# Varying a minibinder's contact strand against NimB

A tyrosine stands out in this site on NimB, a 5-nitroimidazole antibiotic resistance protein from Pseudomonadota: in the starting model it met two of the binder's aromatic rings and also hydrogen-bonded to its backbone. All structures and effects on binding here are a prediction model's presumably reasonable guesses, not measurements.

Target: MKVILDRCKIVSYAMWDGEKPYAVIMNFGYEFTPEGKLRLYSHSALDGKKVSIIRGICNKVAAIMECGERVVIDPEIPCKSGSAFQSIMANGTMKILQGSEARHALEVFYRHQTGVVPSFPEGAENFVTMFCLECDEYSCKICVK

Starting binder, 63 residues: GKYKPYTFEVLGATVTVYIDDDDDDNKPKVYKVRFKDKDGNEQILVVYKDKNGKIYYFIIFLR

Modelled complex:
Amino acid sequence: MKVILDRCKIVSYAMWDGEKPYAVIMNFGYEFTPEGKLRLYSHSALDGKKVSIIRGICNKVAAIMECGERVVIDPEIPCKSGSAFQSIMANGTMKILQGSEARHALEVFYRHQTGVVPSFPEGAENFVTMFCLECDEYSCKICVK
Amino acid sequence: GKYKPYTFEVLGATVTVYIDDDDDDNKPKVYKVRFKDKDGNEQILVVYKDKNGKIYYFIIFLR
Repeated sequence: MKVILDRCKIVSYAMWDGEKPYAVIMNFGYEFTPEGKLRLYSHSALDGKKVSIIRGICNKVAAIMECGERVVIDPEIPCKSGSAFQSIMANGTMKILQGSEARHALEVFYRHQTGVVPSFPEGAENFVTMFCLECDEYSCKICVK
Repeated sequence: GKYKPYTFEVLGATVTVYIDDDDDDNKPKVYKVRFKDKDGNEQILVVYKDKNGKIYYFIIFLR
């Protein structure tokens, strides 16, 4: 589970815009709560469709991430050919963070994306809308070849 | 005031931002610059100069 999260840098979210599904690819960071719940942190510009959906339409979101995908060819035993991949699927409730929670999430996000947390100025979290998906359920699939 | 070029290496790209070199201890200064990273994705570089002249920078990931 954690190995897949550490290898992935992007996640696809599926949302409901009130009329139809809406899908978006975002960078993410993650952590587990003390209770063992997975949280995904992503950010966007201060306004936009994602913000409008989560703030006022529907905050139920599915998340999918995949890494390590490759097609493996077995030239001697063709039926052993196929795809290798690692994936996580999750469902939960997404919310917009503010204040110290947003600041924390931004730092977690940067650590995952870049490996380091830069020296942020005071109020850096106010330059973005910081989302948190609190995952109610999740599963992983590993197909090795 | 006088603007001085600062070069930042971010996400595999080189971004030059002209920053006011005057020490204005009363107000921070903020510069936002769109750039394409090495993979062709558009991002925003935020450069923040505090009232003491210390320069911070970070990225708003757009995609």

That tyrosine was target Y110. The binder's fifth strand, including positions 56 to 61, ran past it, while strands 3 and 4 reached target F127 and P121. Each variant was made from the best design so far, called the baseline, and compared with it. All changes were in the binder.

## 1. Y48F, Y57F, F58W, F61H

Binder Y48 rested on target P121, and Y57 grazed P118. F58 lay among target Y110, F120, P121, A124 and F127, while F61 met N27, H43, F109 and Y110, its backbone hydrogen-bonded to H43. Replacing all four rings gave a large predicted loss. No reliable complex emerged to show which change was responsible.

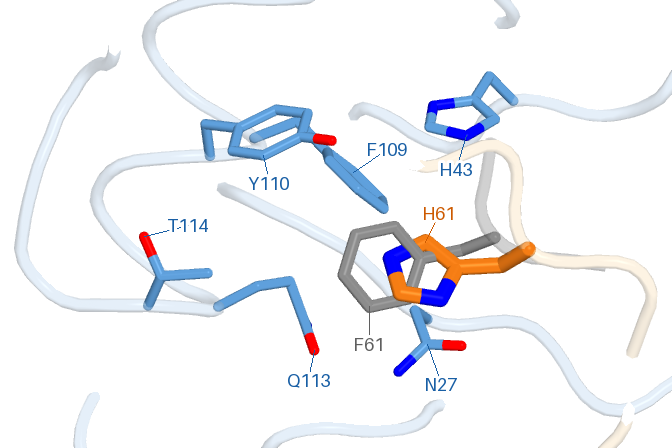
F61H, with the old side chain gray, the new one orange, and target residues including H43, F109 and Y110 blue. The close-ups each come from a single predicted structure, whose polar contacts are dashed; only those that persist from model to model count as bonds in the text.

## 2. Y57W, I59M

On strand 5, Y57 only brushed target P118, and I59 made the backbone hydrogen bond to target Y110. Predicted affinity was far lower. The binder could not be placed with confidence, and the sparse side-chain contacts of the old residues do not explain why.

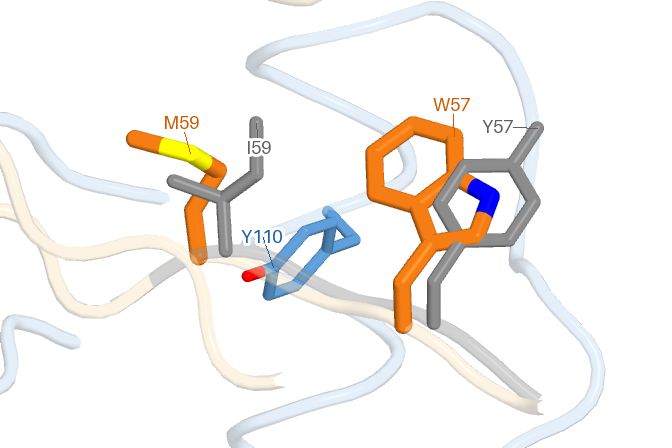
I59M and Y57W with target Y110.

## 3. K32L, I59M, I60Y, R63Y

K32 and I60 both touched target F127, with I60 also reaching V128. I59 bonded to target Y110, and the terminal R63 skimmed I25, M26 and N27. The set was predicted to be harmful, and its binding position was uncertain. A tyrosine at 60 may have been too bulky, though that change was not isolated.

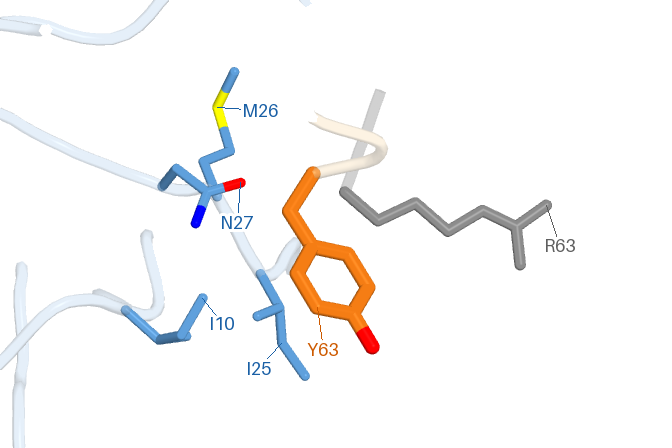
R63Y beside target I10, I25, M26 and N27.

## 4. F61L, R63E

F61 sat against target N27, H43, F109 and Y110, with R63 lightly touching I25 to N27. The predicted effect was strongly negative, leaving no dependable pose. Leucine may fill this largely aromatic pocket less well than a flat ring, but the charge reversal at 63 could also have contributed.

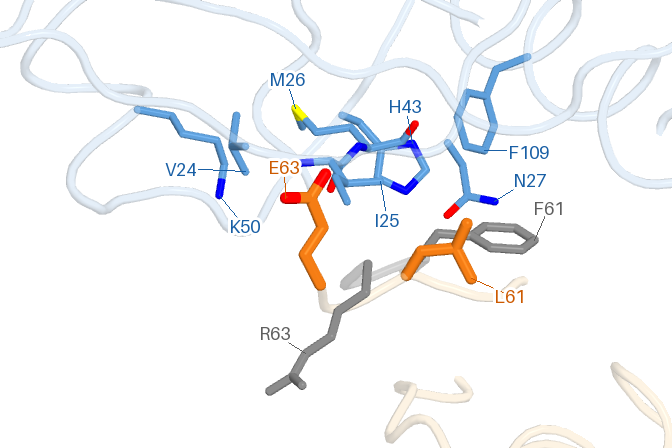
F61L and R63E with target residues including N27, H43, K50 and F109.

## 5. Y56F, F58W

Y56 lay along target S119, F120 and P121, and F58 occupied the hydrophobic patch between target Y110 and F127. The pair brought a predicted gain and became the baseline. Both new rings kept their predecessors' partners. Tryptophan's broader face may cover the patch more fully, and position 56 apparently could spare its hydroxyl, but the credit cannot be divided.

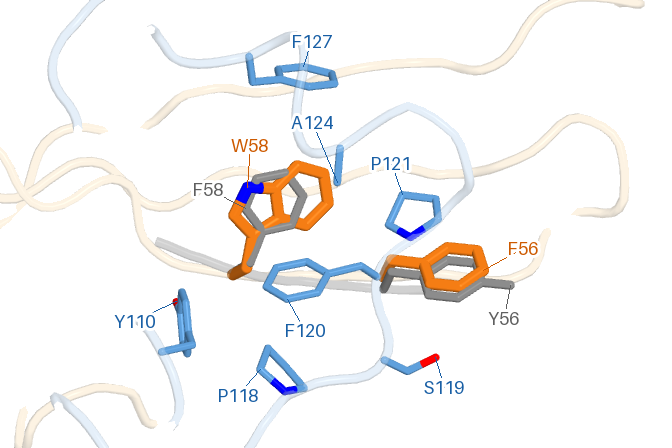
F58W and Y56F with target residues including Y110, F120, P121 and F127.

## 6. K32R, Y48H, I60E, F61M

K32, Y48 and I60 touched target F127, P121 and V128 respectively, and the pocket around F61 now included target Q113. These changes were predicted to be very damaging. No trustworthy interface remained. Plausible causes were a carboxylate beside nonpolar V128, where it would be costly to strip of water, and the missing ring at 61.

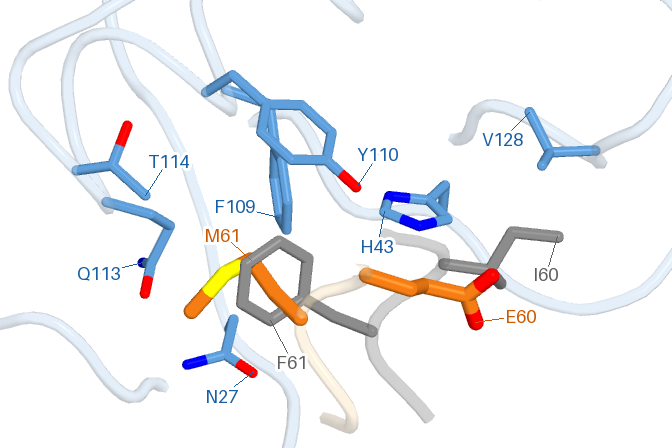
F61M and I60E near target H43, F109, Y110 and V128.

## 7. K32R, F56Y, I59L, F61Q

K32 leaned on target F127 and F56 on S119 to P121, while I59 and F61 both engaged target Y110. A large predicted loss followed, with the binder's placement unresolved. Glutamine's polar amide may be a poor substitute for phenylalanine among the target's rings, although three other changes accompanied it.

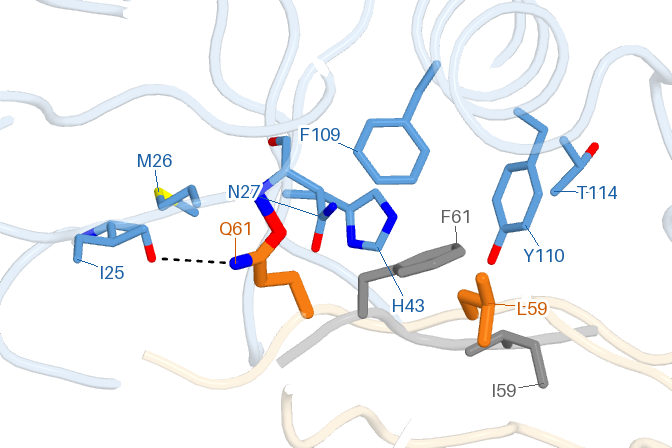
F61Q and I59L near target N27, H43, F109 and Y110.

## 8. Y6R, Q43D, F56Y, Y57D

Binder Y6 and Q43, on strands 1 and 4, had no lasting target contact. F56 covered target S119 to P121, and Y57 grazed P118. Predicted affinity fell steeply, and no convincing complex formed. Since the starting design had docked with tyrosine at 56, the three new charges were likelier causes, perhaps through weakening the binder's strands, which aspartate suits poorly.

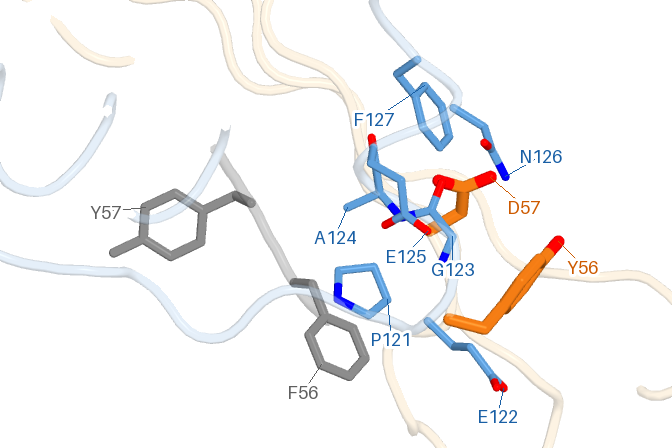
F56Y and Y57D with the target stretch from P121 to F127.

## 9. F56V

The ring of F56 spanned target S119, F120 and P121. This single change was predicted to be highly harmful. The binder no longer had a well-defined position, suggesting that short, branched valine could not reach across this target loop. Hydrophobicity alone appeared insufficient.

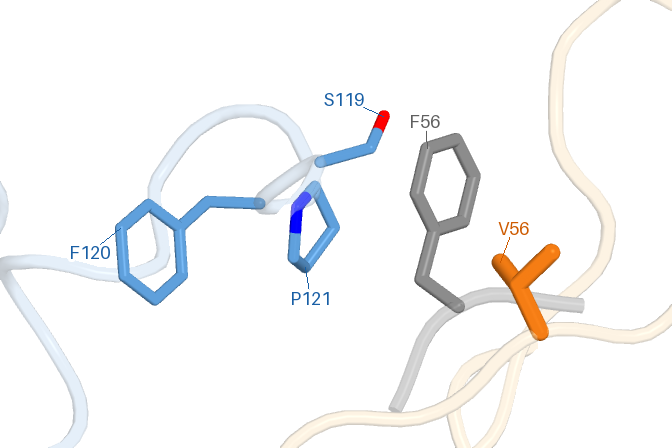
F56V beside target S119, F120 and P121.

## 10. V30I, W58M, F61Q, R63L

V30 touched target F127, and W58 and F61 flanked target Y110. R63 lay against target I25 and shared a backbone hydrogen bond with N27. The result was a heavy predicted loss, without a credible pose. Removing both central aromatic side chains probably gave up too much buried surface.

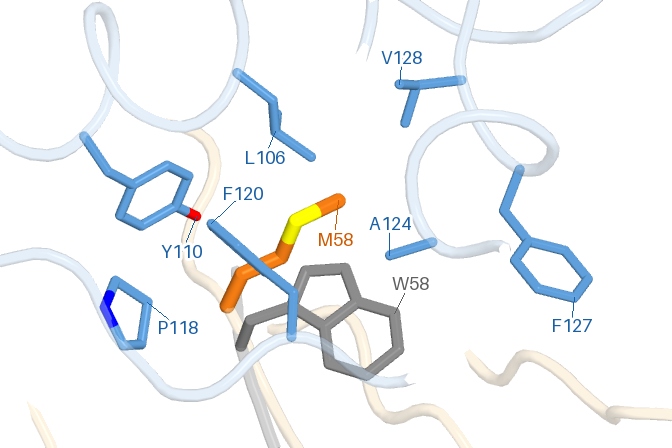
W58M among target residues including Y110, F120, A124 and F127.

## 11. V30S, W58Y, I59W, F61Q

V30 and W58 shared target F127, while W58, I59 and F61 all engaged target Y110. The predicted effect was sharply negative, and the new contacts could not be established. Position 58 stayed aromatic, so the recurring F61Q was a suspect, as were the added bulk at 59 and the other changes.

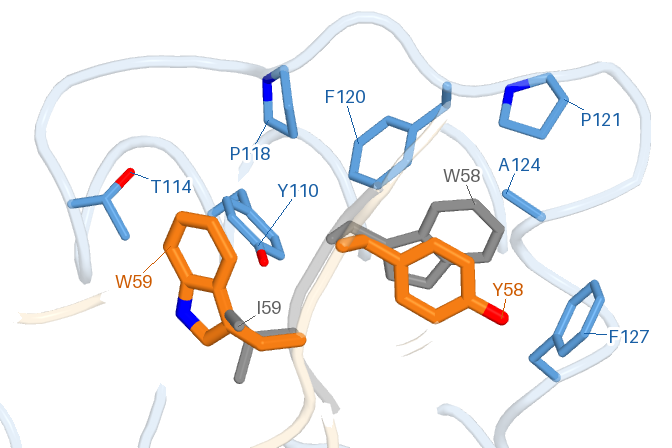
W58Y and I59W near target Y110, F120, P121 and F127.

## 12. Y57H

Y57, between two interface rings on strand 5, made only glancing contact with target P118. Histidine was predicted to be helpful and was carried forward. It touched P118 just as lightly, so the contacts do not explain the gain.

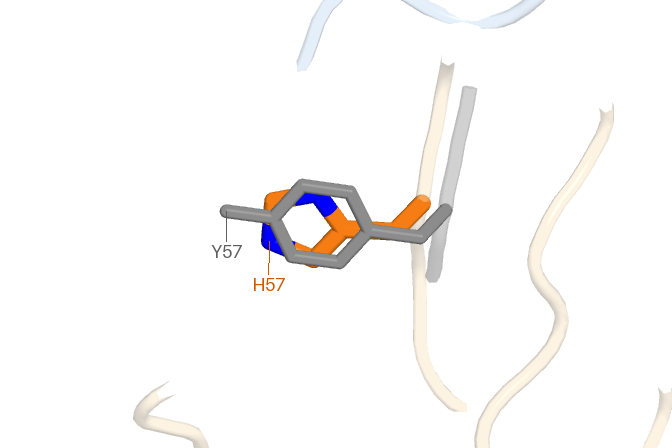
Y57H, with no target residue near enough to be drawn.

## 13. W58M, I60N

W58 filled the patch formed by target Y110, F120, P121, A124 and F127, and I60 touched V128. Predicted affinity was much lower, with no clear binding arrangement even though F61 remained. Trading a broad ring for a flexible chain and a hydrocarbon for an amide probably left this nonpolar surface poorly covered.

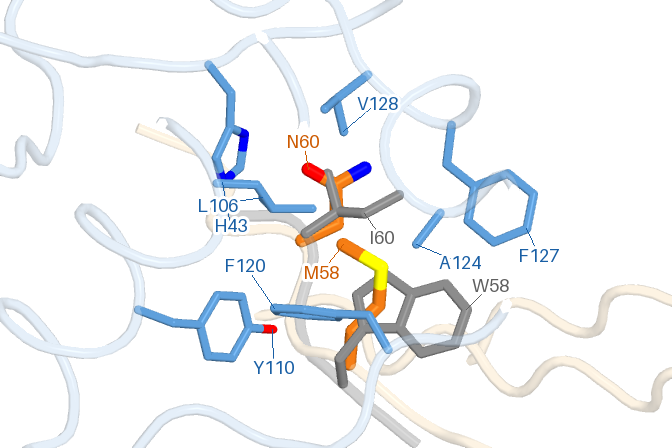
W58M and I60N near target Y110, F120, F127 and V128.

## 14. Y48F

On strand 4, Y48 rested against target P121. Removing its hydroxyl was predicted to be harmless but brought no clear gain, so the baseline kept tyrosine. F48 met the same proline, suggesting that the ring supplied the contact.

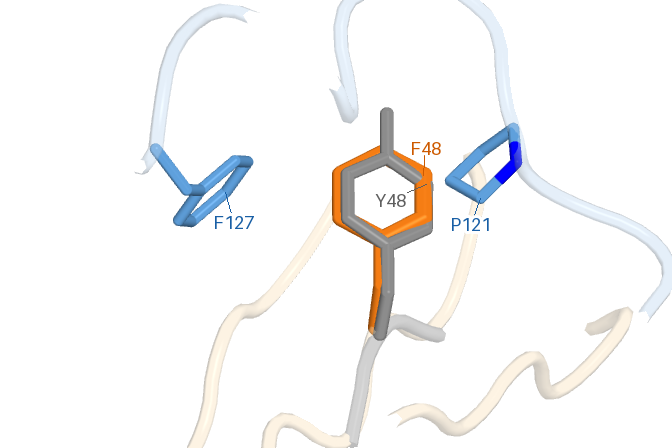
Y48F with target P121 and F127.

## 15. Y18P, F56W

Y18 on strand 2 had no steady partner, while F56 lay along target S119 to P121. The pair was predicted to be tolerated, about level with the baseline, which stayed in place. W56 kept all three loop contacts, though the backbone hydrogen bond from binder F61 to target H43 disappeared. The loop seemed able to accommodate a larger ring.

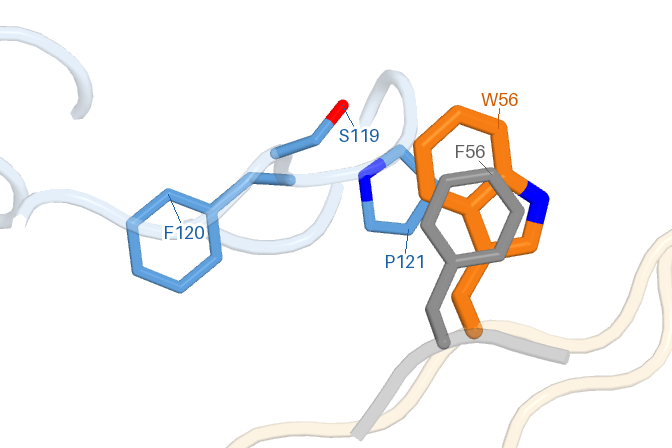
F56W beside target S119, F120 and P121.

## 16. F56M, R63L

F56 covered the same loop, and R63 touched target M26 while pairing backbones with N27. This variant gave a predicted loss. M56 retained target S119 and P121 but lost F120, and L63 kept the backbone bond while contacting target I25 in place of M26. Poorer loop coverage would fit the valine result, although losing the arginine may also have mattered.

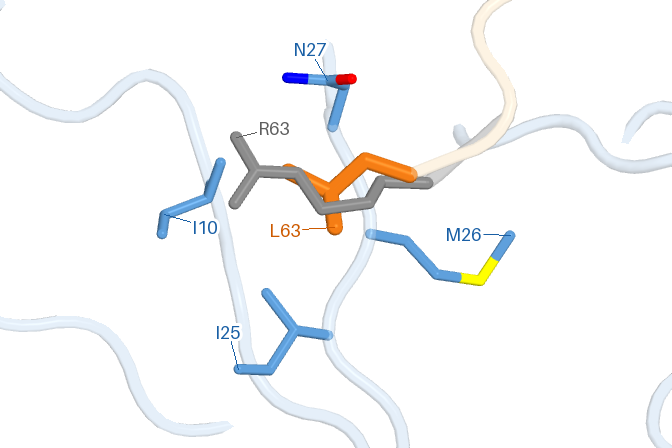
R63L beside target I10, I25, M26 and N27.

## 17. Y18T, V30T, Q43N, I59P

Binder Y18 and Q43 lacked consistent target contacts. V30 touched target F127, and I59 both lay against and hydrogen-bonded to Y110. The combination was predicted to be advantageous, and all four changes entered the baseline. T30 and P59 preserved those contacts, while W58 gained target P118 and lost Y110. Proline has no backbone NH, so the bond presumably used its carbonyl. A small adjustment of the strand may have helped, but no change was isolated.

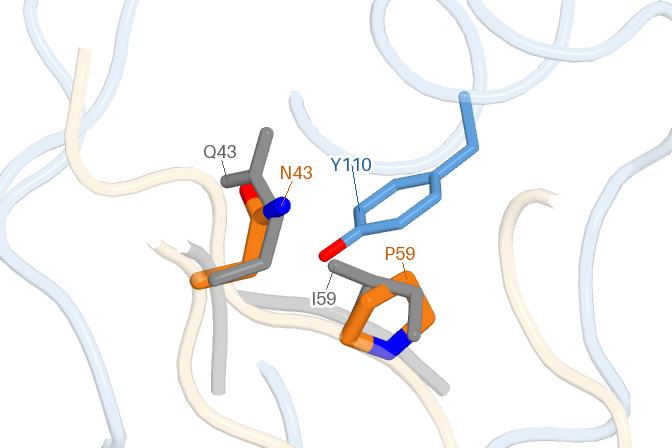
I59P and Q43N with target Y110.

## 18. T30V, W58Q, F61L, R63L

T30 touched target F127, and W58 met P118, F120, P121, A124 and F127. F61 held the pocket beside target H43, and R63 engaged I25 and N27. The changes were predicted to be severely damaging, leaving the complex undefined. Valine at 30 had been present in earlier baselines, and the loss of both central rings seemed the likeliest cause.

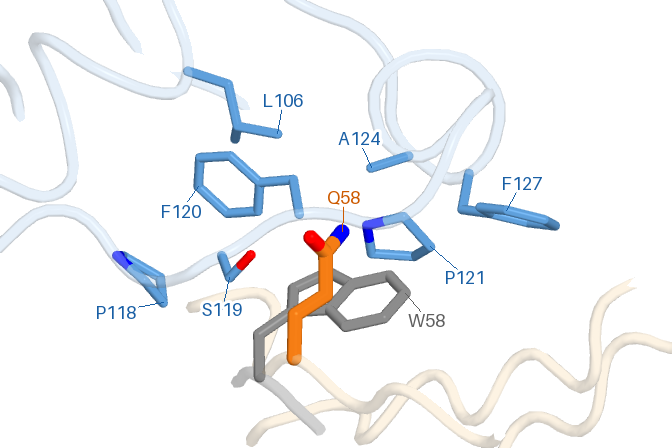
W58Q among target residues including P118, F120, P121 and F127.

## 19. D24K, P59A

D24 sat in a binder loop with no regular target contact, and P59 touched and hydrogen-bonded to target Y110. Predicted affinity was higher, and both changes were kept. A59 retained only the backbone bond, while W58 regained target Y110 and left P118. Alanine may have let the strand settle more naturally. K24 found no steady partner, but an effect of its charge cannot be excluded.

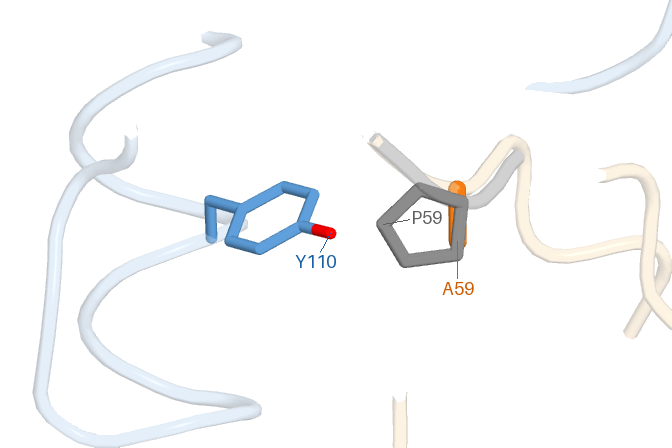
P59A beside target Y110.

## The resulting design and what NimB favors

Variant 19 was the best overall, a large predicted gain over the start. It carried Y18T, D24K, V30T, Q43N, Y56F, Y57H, F58W and I59A, and its interface was modelled with confidence.

Final binder: GKYKPYTFEVLGATVTVTIDDDDKDNKPKTYKVRFKDKDGNENILVVYKDKNGKIFHWAIFLR

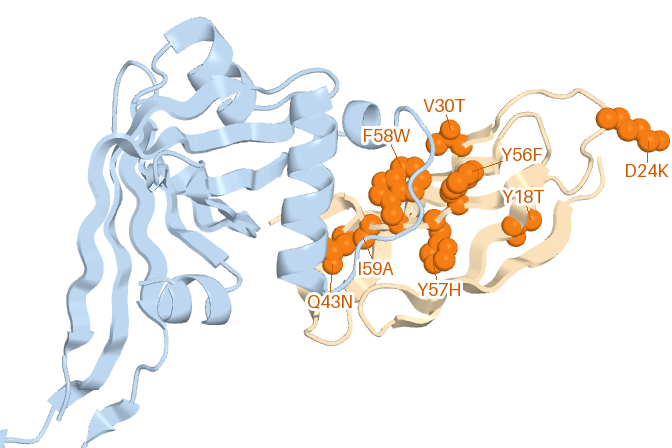
The whole final complex, with the target pale blue, the binder pale orange, and side chains that differ from the start as orange spheres.

The predictions favor a strand presenting three aromatic side chains. Binder position 56 wants a ring across target S119 to P121, where phenylalanine served and tryptophan was tolerated. Position 58 wants a broad ring between target Y110 and F127, with tryptophan favored in company with F56. Position 61 appears to want phenylalanine against target N27, H43, F109, Y110 and Q113: every variant replacing it was a large predicted loss, although it was never changed alone.

Around these, the favored binder keeps hydrophobic I60 by target F127 and V128, a ring at 48 on target P121, and T30, K32 and V46 against target F127. The backbone at 59, 61 and 63 hydrogen-bonds to target Y110, H43 and N27 respectively. A side chain as small as alanine suffices at 59, and histidine is preferred to tyrosine at 57 for unclear reasons.

The predictions argue most directly against shrinking 56 to valine. On the evidence of combined changes, they also discourage nonaromatic residues at 58 or 61 and polar or charged ones at 60.